User: What surface does this minibinder cover on its target, a MAGE domain-containing protein from Nitrososphaerota?

Target: MSGEESFSRRLMIAATMLLFKSHRRPGVRGWELKHRLGKNYMRVIDALNSRLKQLGLEIKTVFEEGEENNFDRARFYVVLSHPLTMSDLVAAGWRIDEVAALSITLSILSSRGGKAPLRDVLEVLETKFPKWKAETYLERAIRRGYIERLEDDVLTIGWRTKVEVEQKALLKAVLEAHEEKEIRSD

Starting binder: MSFKEQMKAFMNNPSLRAMLARLARRLKKNGDSKEAKDFVKAMEDFEKNRDDDDKAERVPKSLLRLIMSA

Here is the predicted structure of the unmutated complex.
């Protein structure tokens, strides 16, 4: 078996781990990749990233706080190289009011240092949406990883938002699209 | 969780579907490889019937082949 086939197999393993691992678990740890790919796993990740970039995707590395450049403890996520537009989200089945609900929730969390009680968030959403919609949209945001539900029903910013905030444009585009829609509907 | 269940869960993420739809649109215009055409077909078939588990499963499989062919 040639070295090219061995590297190709490791590339396939990396792609499978990063793309198809359970979507409920945030990212893949560097030590998990190292265990499957070997000590030089970052060479495999870099090669995979080059291929992903040709497809408009990329691998984002998020380091543990205080452990910058410690790749083994970092988390690796596949993300879009360019932010999704409102049109992209609607085409994928996001409702415009669902995007608005997420934007409101993220704004509340941001204004309160990143955490707020579930009850407080629902109270605000219910001024804009029927109770059943507010609950449904918030539950979906939690399931999708944009919002995280902690003990005692405290909400915080979820792993997906943290990754996408580093790609600032997606969050900003979602918020701006909501504001433009409200102005036009007046 | 079985591989089939993982692939179905993969396709239940709307942000990921939006990403894949944008990729499919680009490849329909510019992609001439077998793998690109297979991925575009898999996405089109999935969009026609999102409840069909077999079609949902084809998308991540064709995506992996596309990545490996690059």
């Amino acid at each position: 078996m040639s070295g090219e086939e061995s590297f190709s197999r490791r590339l396939m393993i990396a792609a499978t781990m990063l793309l198809f691992k359970s979507h409920r678990r945030p990212g893949v740890r560097g030590w998990e990749l190292k265990h499957r790919l070997g000590k030089n796993y970052m060479r495999v990740i870099d090669a995979l990233n080059s291929r992903l970039k040709q497809l408009g995707l990329e691998i984002k590395t998020v380091f543990e706080e205080g452990e910058e450049n410690n790749f083994d403890r970092a988390r690796f996520y596949v993300v879009l190289s360019h932010p999704l537009t409102m049109s992209d989200l609607v085409a994928a089945g996001w409702r415009i009011d669902e995007v608005a609900a997420l934007s409101i929730t993220l704004s509340i969390l941001s204004s309160r240092g990143g955490k707020a009680p579930l009850r407080d968030v629902l109270e605000v959403l219910e001024t804009k949406f029927p109770k059943w919609k507010a609950e449904t949209y918030l539950e979906r945001a939690i399931r999708r990883g944009y919002i995280e539900r902690l003990e005692d029903d405290v909400l915080t910013i979820g792993w997906r938002t943290k990754v996408e905030v580093e790609q600032k444009a997606l969050l900003k585009a979602v918020l701006e699209a909501h504001e433009e829609k409200e102005i036009r509907s007046d | 969780m079985s591989f089939k269940e993982q692939m179905k869960a993969f396709m239940n993420n709307p942000s990921l579907r939006a990403m894949l739809a944008r990729l499919a649109r680009r490849l329909k215009k510019n992609g001439d490889s077998k793998e690109a055409k297979d991925f575009v077909k898999a996405m089109e078939d999935f969009e026609k019937n999102r409840d069909d588990d077999d079609k949902a499963e084809r998308v991540p499989k064709s995506l992996l082949r596309l990545i490996m062919s690059a």

Advisor: A mostly helical one. The binder's fourth helix lies along hydrophobic target residues M12, F20, L52 and L55. Its second helix crosses the target's L80 and L84 and meets the more polar D88, R144 and Y146. All structures and binding outcomes here are computed predictions, not measurements.

User: Call the best design so far the reference. Is binding lost with N to G at binder position 12?

Advisor: No, it's predicted to be preserved. Neither side chain at this first-helix position keeps contact with the target. The reference stays.

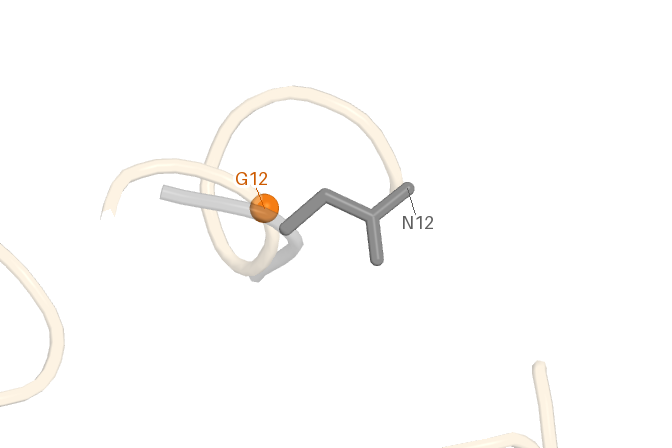
N to G at position 12, with no target residue near enough to draw; close-ups show old side chains gray, new ones orange and target residues blue. The close-ups each come from a single predicted structure, whose polar contacts are dashed; the discussion ignores those that don't recur across predictions.

User: Would the variant with R to L at position 17 and I to S at position 67 outcompete the reference?

Advisor: No, it's predicted to lose badly. In the reference, R17 hydrogen-bonds to the backbone of target A92, while I67 rests against target L52 and bonds through its backbone to target R51. The variant cannot be placed reliably, so its contacts are unknown. Either substitution could be responsible, and neither is kept.

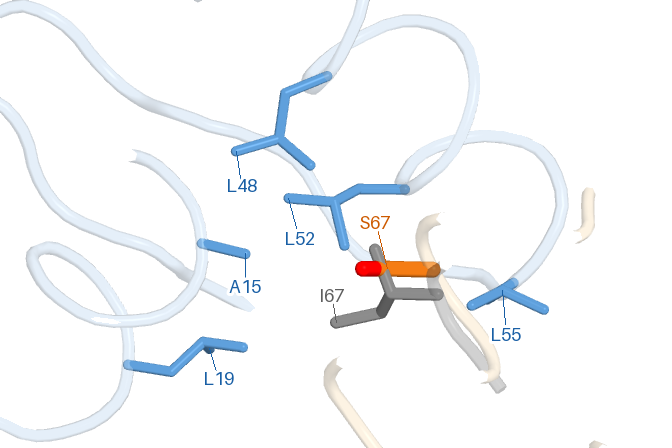
I to S at position 67, with target L48, L52 and L55.

User: Where does A to L at position 70 stand relative to the reference?

Advisor: Ahead in predicted binding. The binder's terminal alanine touches only target R51, whereas leucine also reaches Q54 and L55, probably burying more nonpolar surface. This becomes the reference.

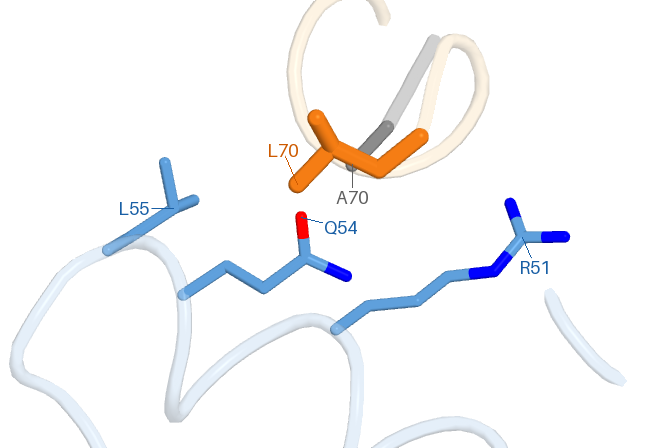
A to L at position 70, with target R51, Q54 and L55.

User: How's binding affected by A to N at position 18 with R to I at position 22?

Advisor: Positively, in the prediction. On the second helix, position 18 trades contact with target L84 and D88 for hydrogen bonds to W94 and Y146 and contact with R144. Position 22 gives up a salt bridge to target D88 and nestles among L80, L84, D88 and A92. The binder shifts, apparently matching an amide to polar partners and isoleucine to leucines. Their contributions can't be separated, and both carry forward.

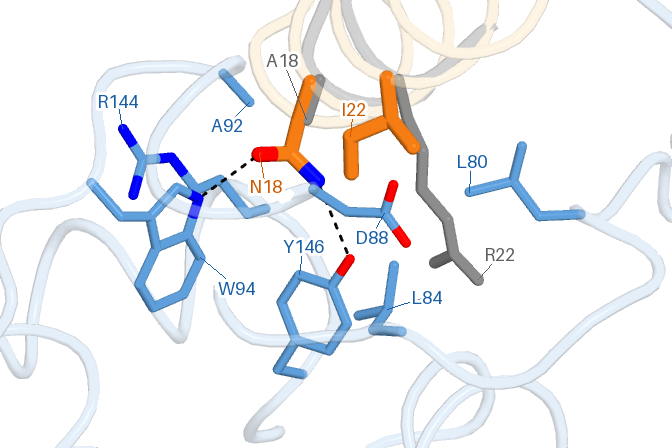
A to N at position 18 and R to I at position 22, old binder overlaid on the new pose, with target L80, L84, W94 and Y146.

User: Does I to W at position 22 give the target a stronger partner?

Advisor: No, a far weaker one is predicted. Of isoleucine's target neighbors, tryptophan keeps only L80. The binder moves, and its S15 loses hold of target R144. The ring is probably too bulky here, so isoleucine stays.

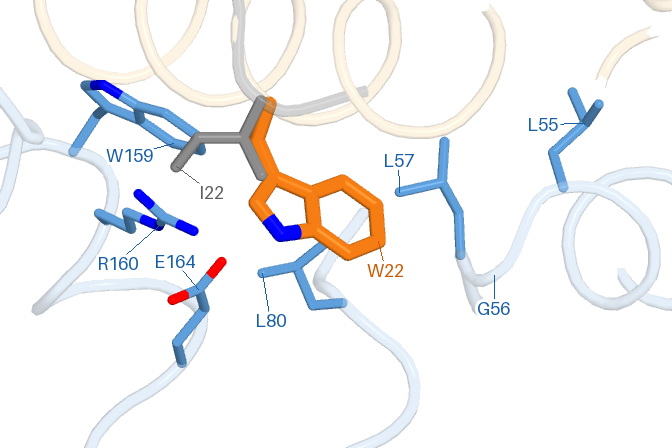
I to W at position 22, old binder overlaid on the new pose, with target L57, L80 and W159.

User: Is binding lost with P to Q at position 60 and L to D at position 66?

Advisor: Yes, predicted binding declines sharply. On the fourth helix, glutamine touches target F20 as proline does, but aspartate abandons leucine's contact with target L55. A charge facing that hydrophobic patch is the likelier cause, though it isn't isolated. Both are dropped.

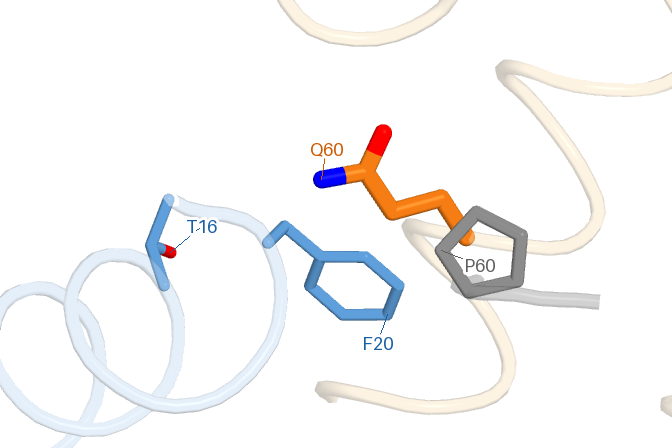
P to Q at position 60, with target T16 and F20.

User: Would I to K at position 22 with R to Y at position 25 outcompete the reference?

Advisor: No, it's expected to lose. Lysine only grazes target D88, forfeiting isoleucine's hydrophobic contacts. Tyrosine loses arginine's hydrogen bond to the target's S87 backbone and its contact with S87 and A91, and the binder shifts. Either loss could matter, and the reference stands.

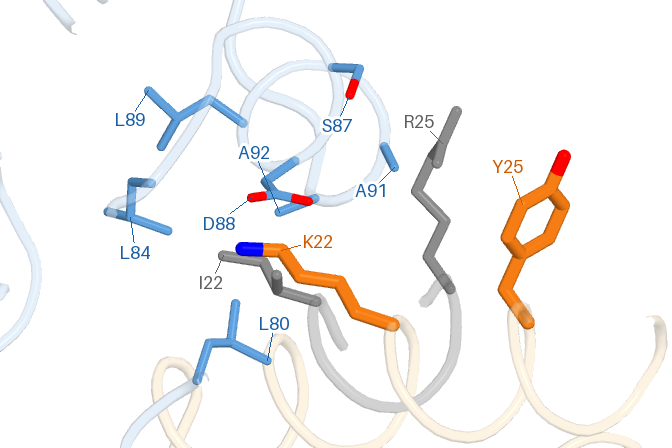
I to K at position 22 and R to Y at position 25, with target L84, S87, D88 and A91.

User: Where does the variant with P to N at position 14 and L to G at position 66 stand?

Advisor: Far behind the reference, as modelled. Asparagine loses proline's contact with target R143, and glycine hardly reaches target L55. Binder N18 also loses its bond to target W94. Neither substitution is kept. Both variants lacking binder L66 fare badly, suggesting that leucine matters, although each carries another change.

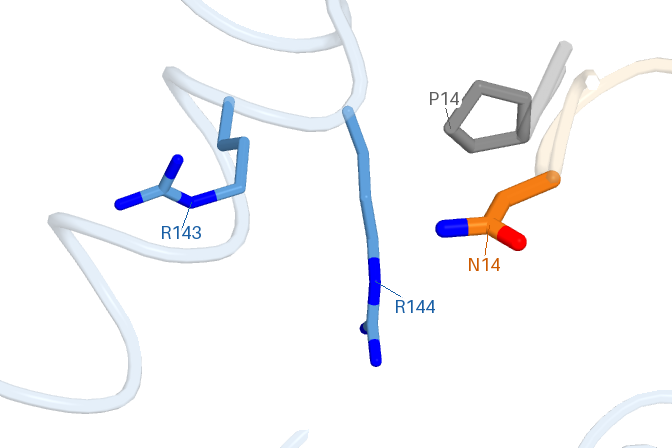
P to N at position 14, with target R143 and R144.

User: How's binding affected by L to I at both positions 64 and 70?

Advisor: It isn't, really, by prediction. Position 64 still meets target M12, A15 and F20, and position 70 still meets target R51, Q54 and L55. Both sites seem to accept either branching pattern. The leucines stay.

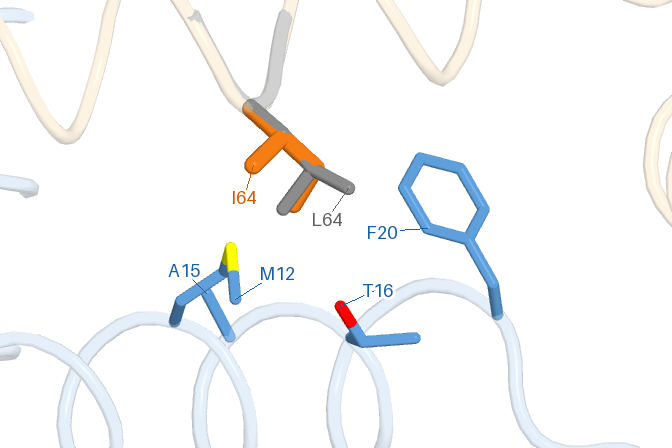
L to I at position 64, with target M12, A15 and F20.

User: Does P to A at position 14 give the target a stronger partner?

Advisor: No, an equivalent one is predicted. Alanine preserves the contact with target R143, so proline's ring appears dispensable. The reference is unchanged.

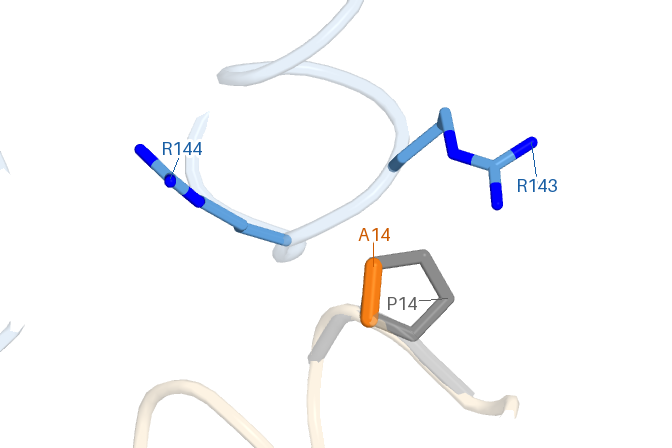
P to A at position 14, with target R143 and R144.

User: Is binding lost with N to V at position 18 and L to I at position 63?

Advisor: Yes, computed binding declines. Valine touches target A92 but cannot make asparagine's hydrogen bonds to W94 and Y146. Isoleucine loses leucine's contact with target F20. Either could contribute, and both are discarded.

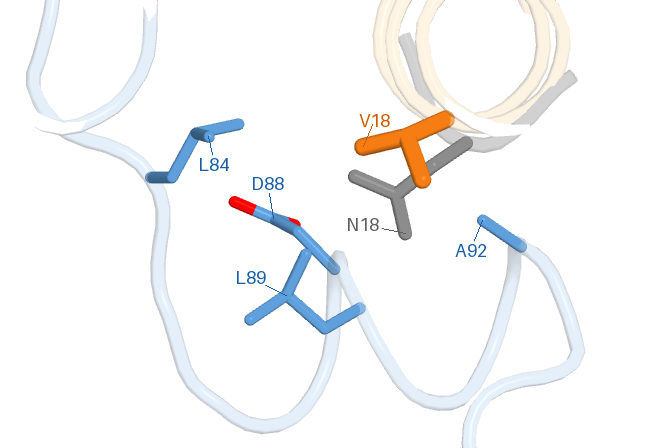
N to V at position 18, old binder overlaid on the new pose, with target L84, D88 and A92.

User: Would N to L at position 18 with L to M at position 63 outcompete the reference?

Advisor: No, it's predicted to lose. Leucine at 18 lies against target L89 and A92, again without the hydrogen bonds. Methionine keeps target F20 and adds L19, which points toward the missing asparagine as the shared problem. Neither carries forward.

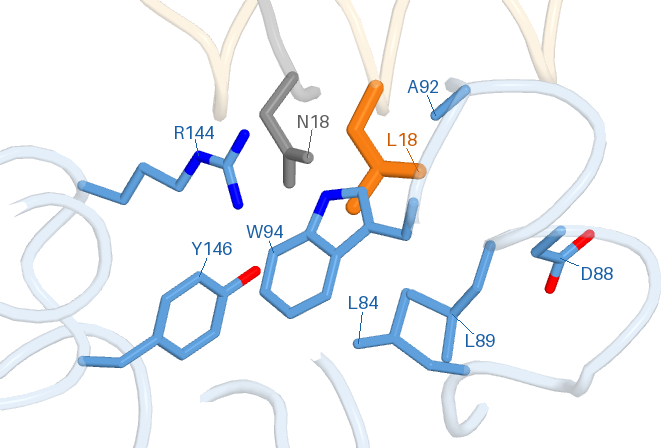
N to L at position 18, with target L89, A92, W94 and Y146.

User: Where does R to H at position 25 stand?

Advisor: Ahead in the prediction, making it the new reference. Arginine bonds to the backbone of target S87 and touches A91. Histidine also bonds to S87 and touches A91, while settling against target D88. Its compact polar ring may fit this spot more snugly.

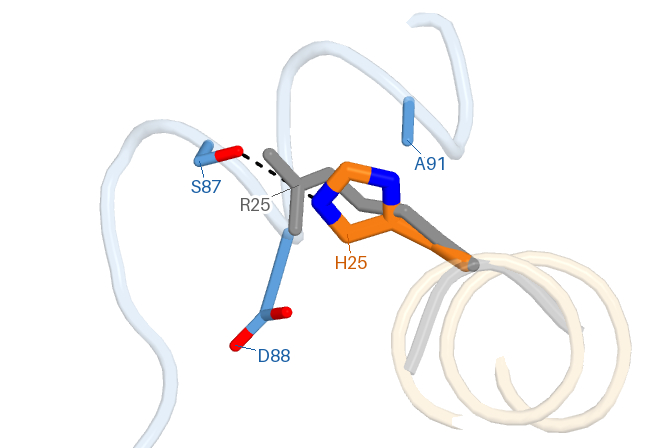
R to H at position 25, with target S87, D88 and A91.

User: How's binding affected by L to W at position 16 and R to W at position 26?

Advisor: Negatively, as modelled. Position 16 exchanges contact with target F20 for glancing encounters with target L18, L19, V78 and R160. Position 26 still touches target H82 but loses its hydrogen bonds to the H82 and P83 backbone and its salt bridge with D88. Bulk seems a poor replacement for those interactions, and neither tryptophan is kept.

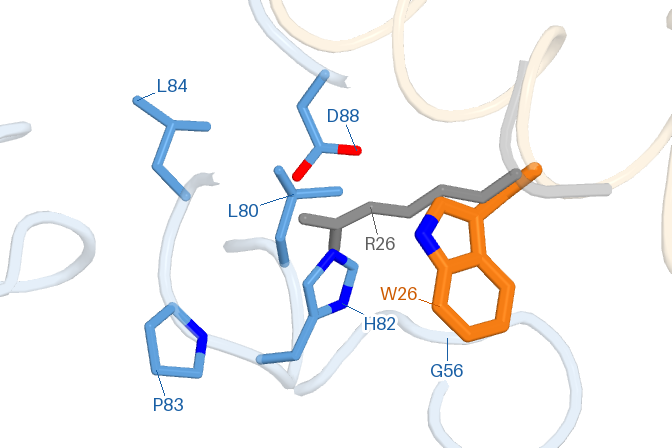
R to W at position 26, with target H82, P83 and D88.

User: On the current reference, does N to G at position 12 give the target a stronger partner?

Advisor: No, the prediction is again for an equivalent one. Neither residue engages the target steadily, and asparagine remains.

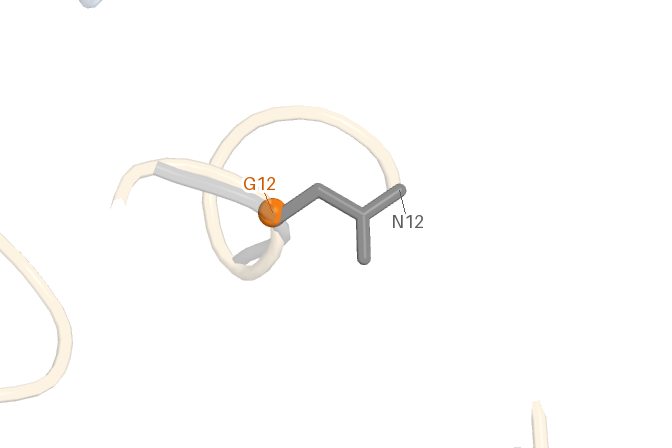
N to G at position 12, with no target residue near enough to draw.

User: Is binding lost with S to G at position 15?

Advisor: No, it's predicted to hold. Serine hydrogen-bonds to the target's R144 backbone and to R160, whereas glycine merely brushes those residues and R143. The contacts don't explain why this costs so little. Serine stays.

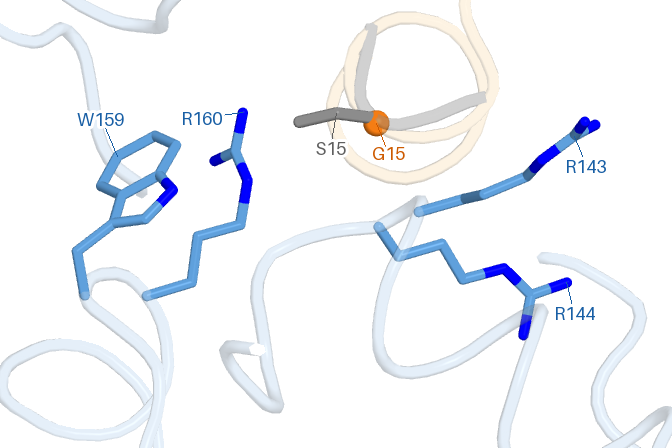
S to G at position 15, with target R143, R144 and R160.

User: Would Q to M at position 6 with P to V at position 60 outcompete the reference?

Advisor: Yes, the prediction suggests it would. Glutamine has no lasting contact, but methionine reaches target T16 and F20, while valine keeps proline's contact with F20. Binder M1 and A9 also close on target F20, as binder L63 leaves it. Fuller burial of that aromatic ring may explain the gain, though neither substitution is tested alone. Both are kept.

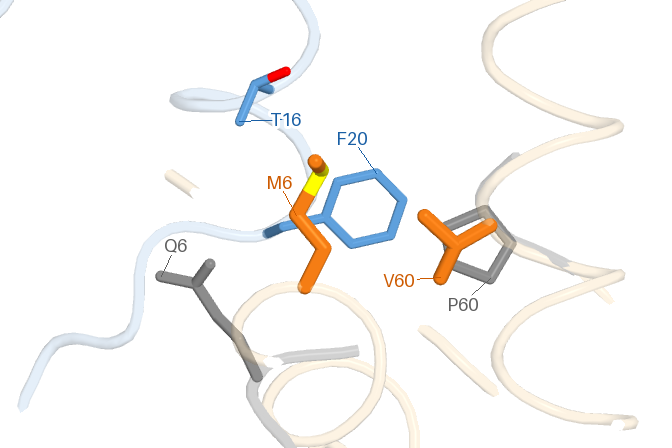
Q to M at position 6 and P to V at position 60, old binder overlaid on the new pose, with target T16 and F20.

User: Which design is best overall?

Advisor: That variant, which carries M6, N18, I22, H25, V60 and L70. Its predicted binding is far better than the starting binder's, and its interface is modelled with confidence.

Final binder: MSFKEMMKAFMNNPSLRNMLAILAHRLKKNGDSKEAKDFVKAMEDFEKNRDDDDKAERVVKSLLRLIMSL

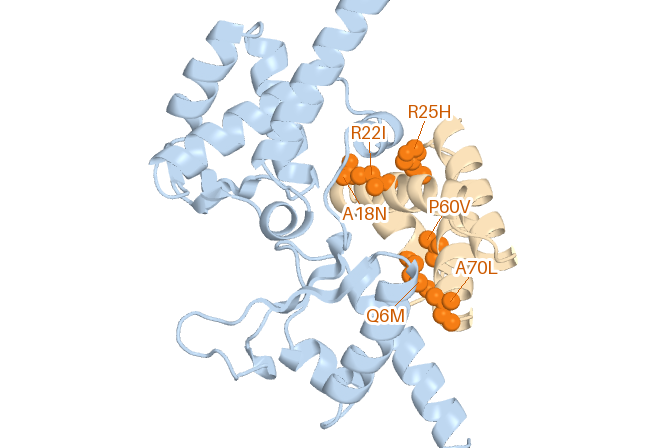
The final complex, target pale blue and binder pale orange, with side chains that differ from the start as orange spheres.

User: What does this target want from a binder?

Advisor: The predictions favor nonpolar cover for target F20, from binder M6, F10, L16, V60 and L64, and for target L52 and L55, from binder L66, I67 and L70. Along the binder's second helix, they favor a hydrogen-bonding amide at 18, a medium-sized aliphatic side chain at 22, histidine at 25 and probably arginine at 26, facing target D88. Glycine is tolerated at binder positions 12 and 15, alanine at 14, and isoleucine at 64 and 70.

The clearest thing to avoid is tryptophan at 22. Less certainly, because the substitutions come in pairs, the predictions disfavor lysine at 22, valine or leucine at 18, tryptophan at 16 and 26, and removing the hydrophobic side chains at 66 and 67.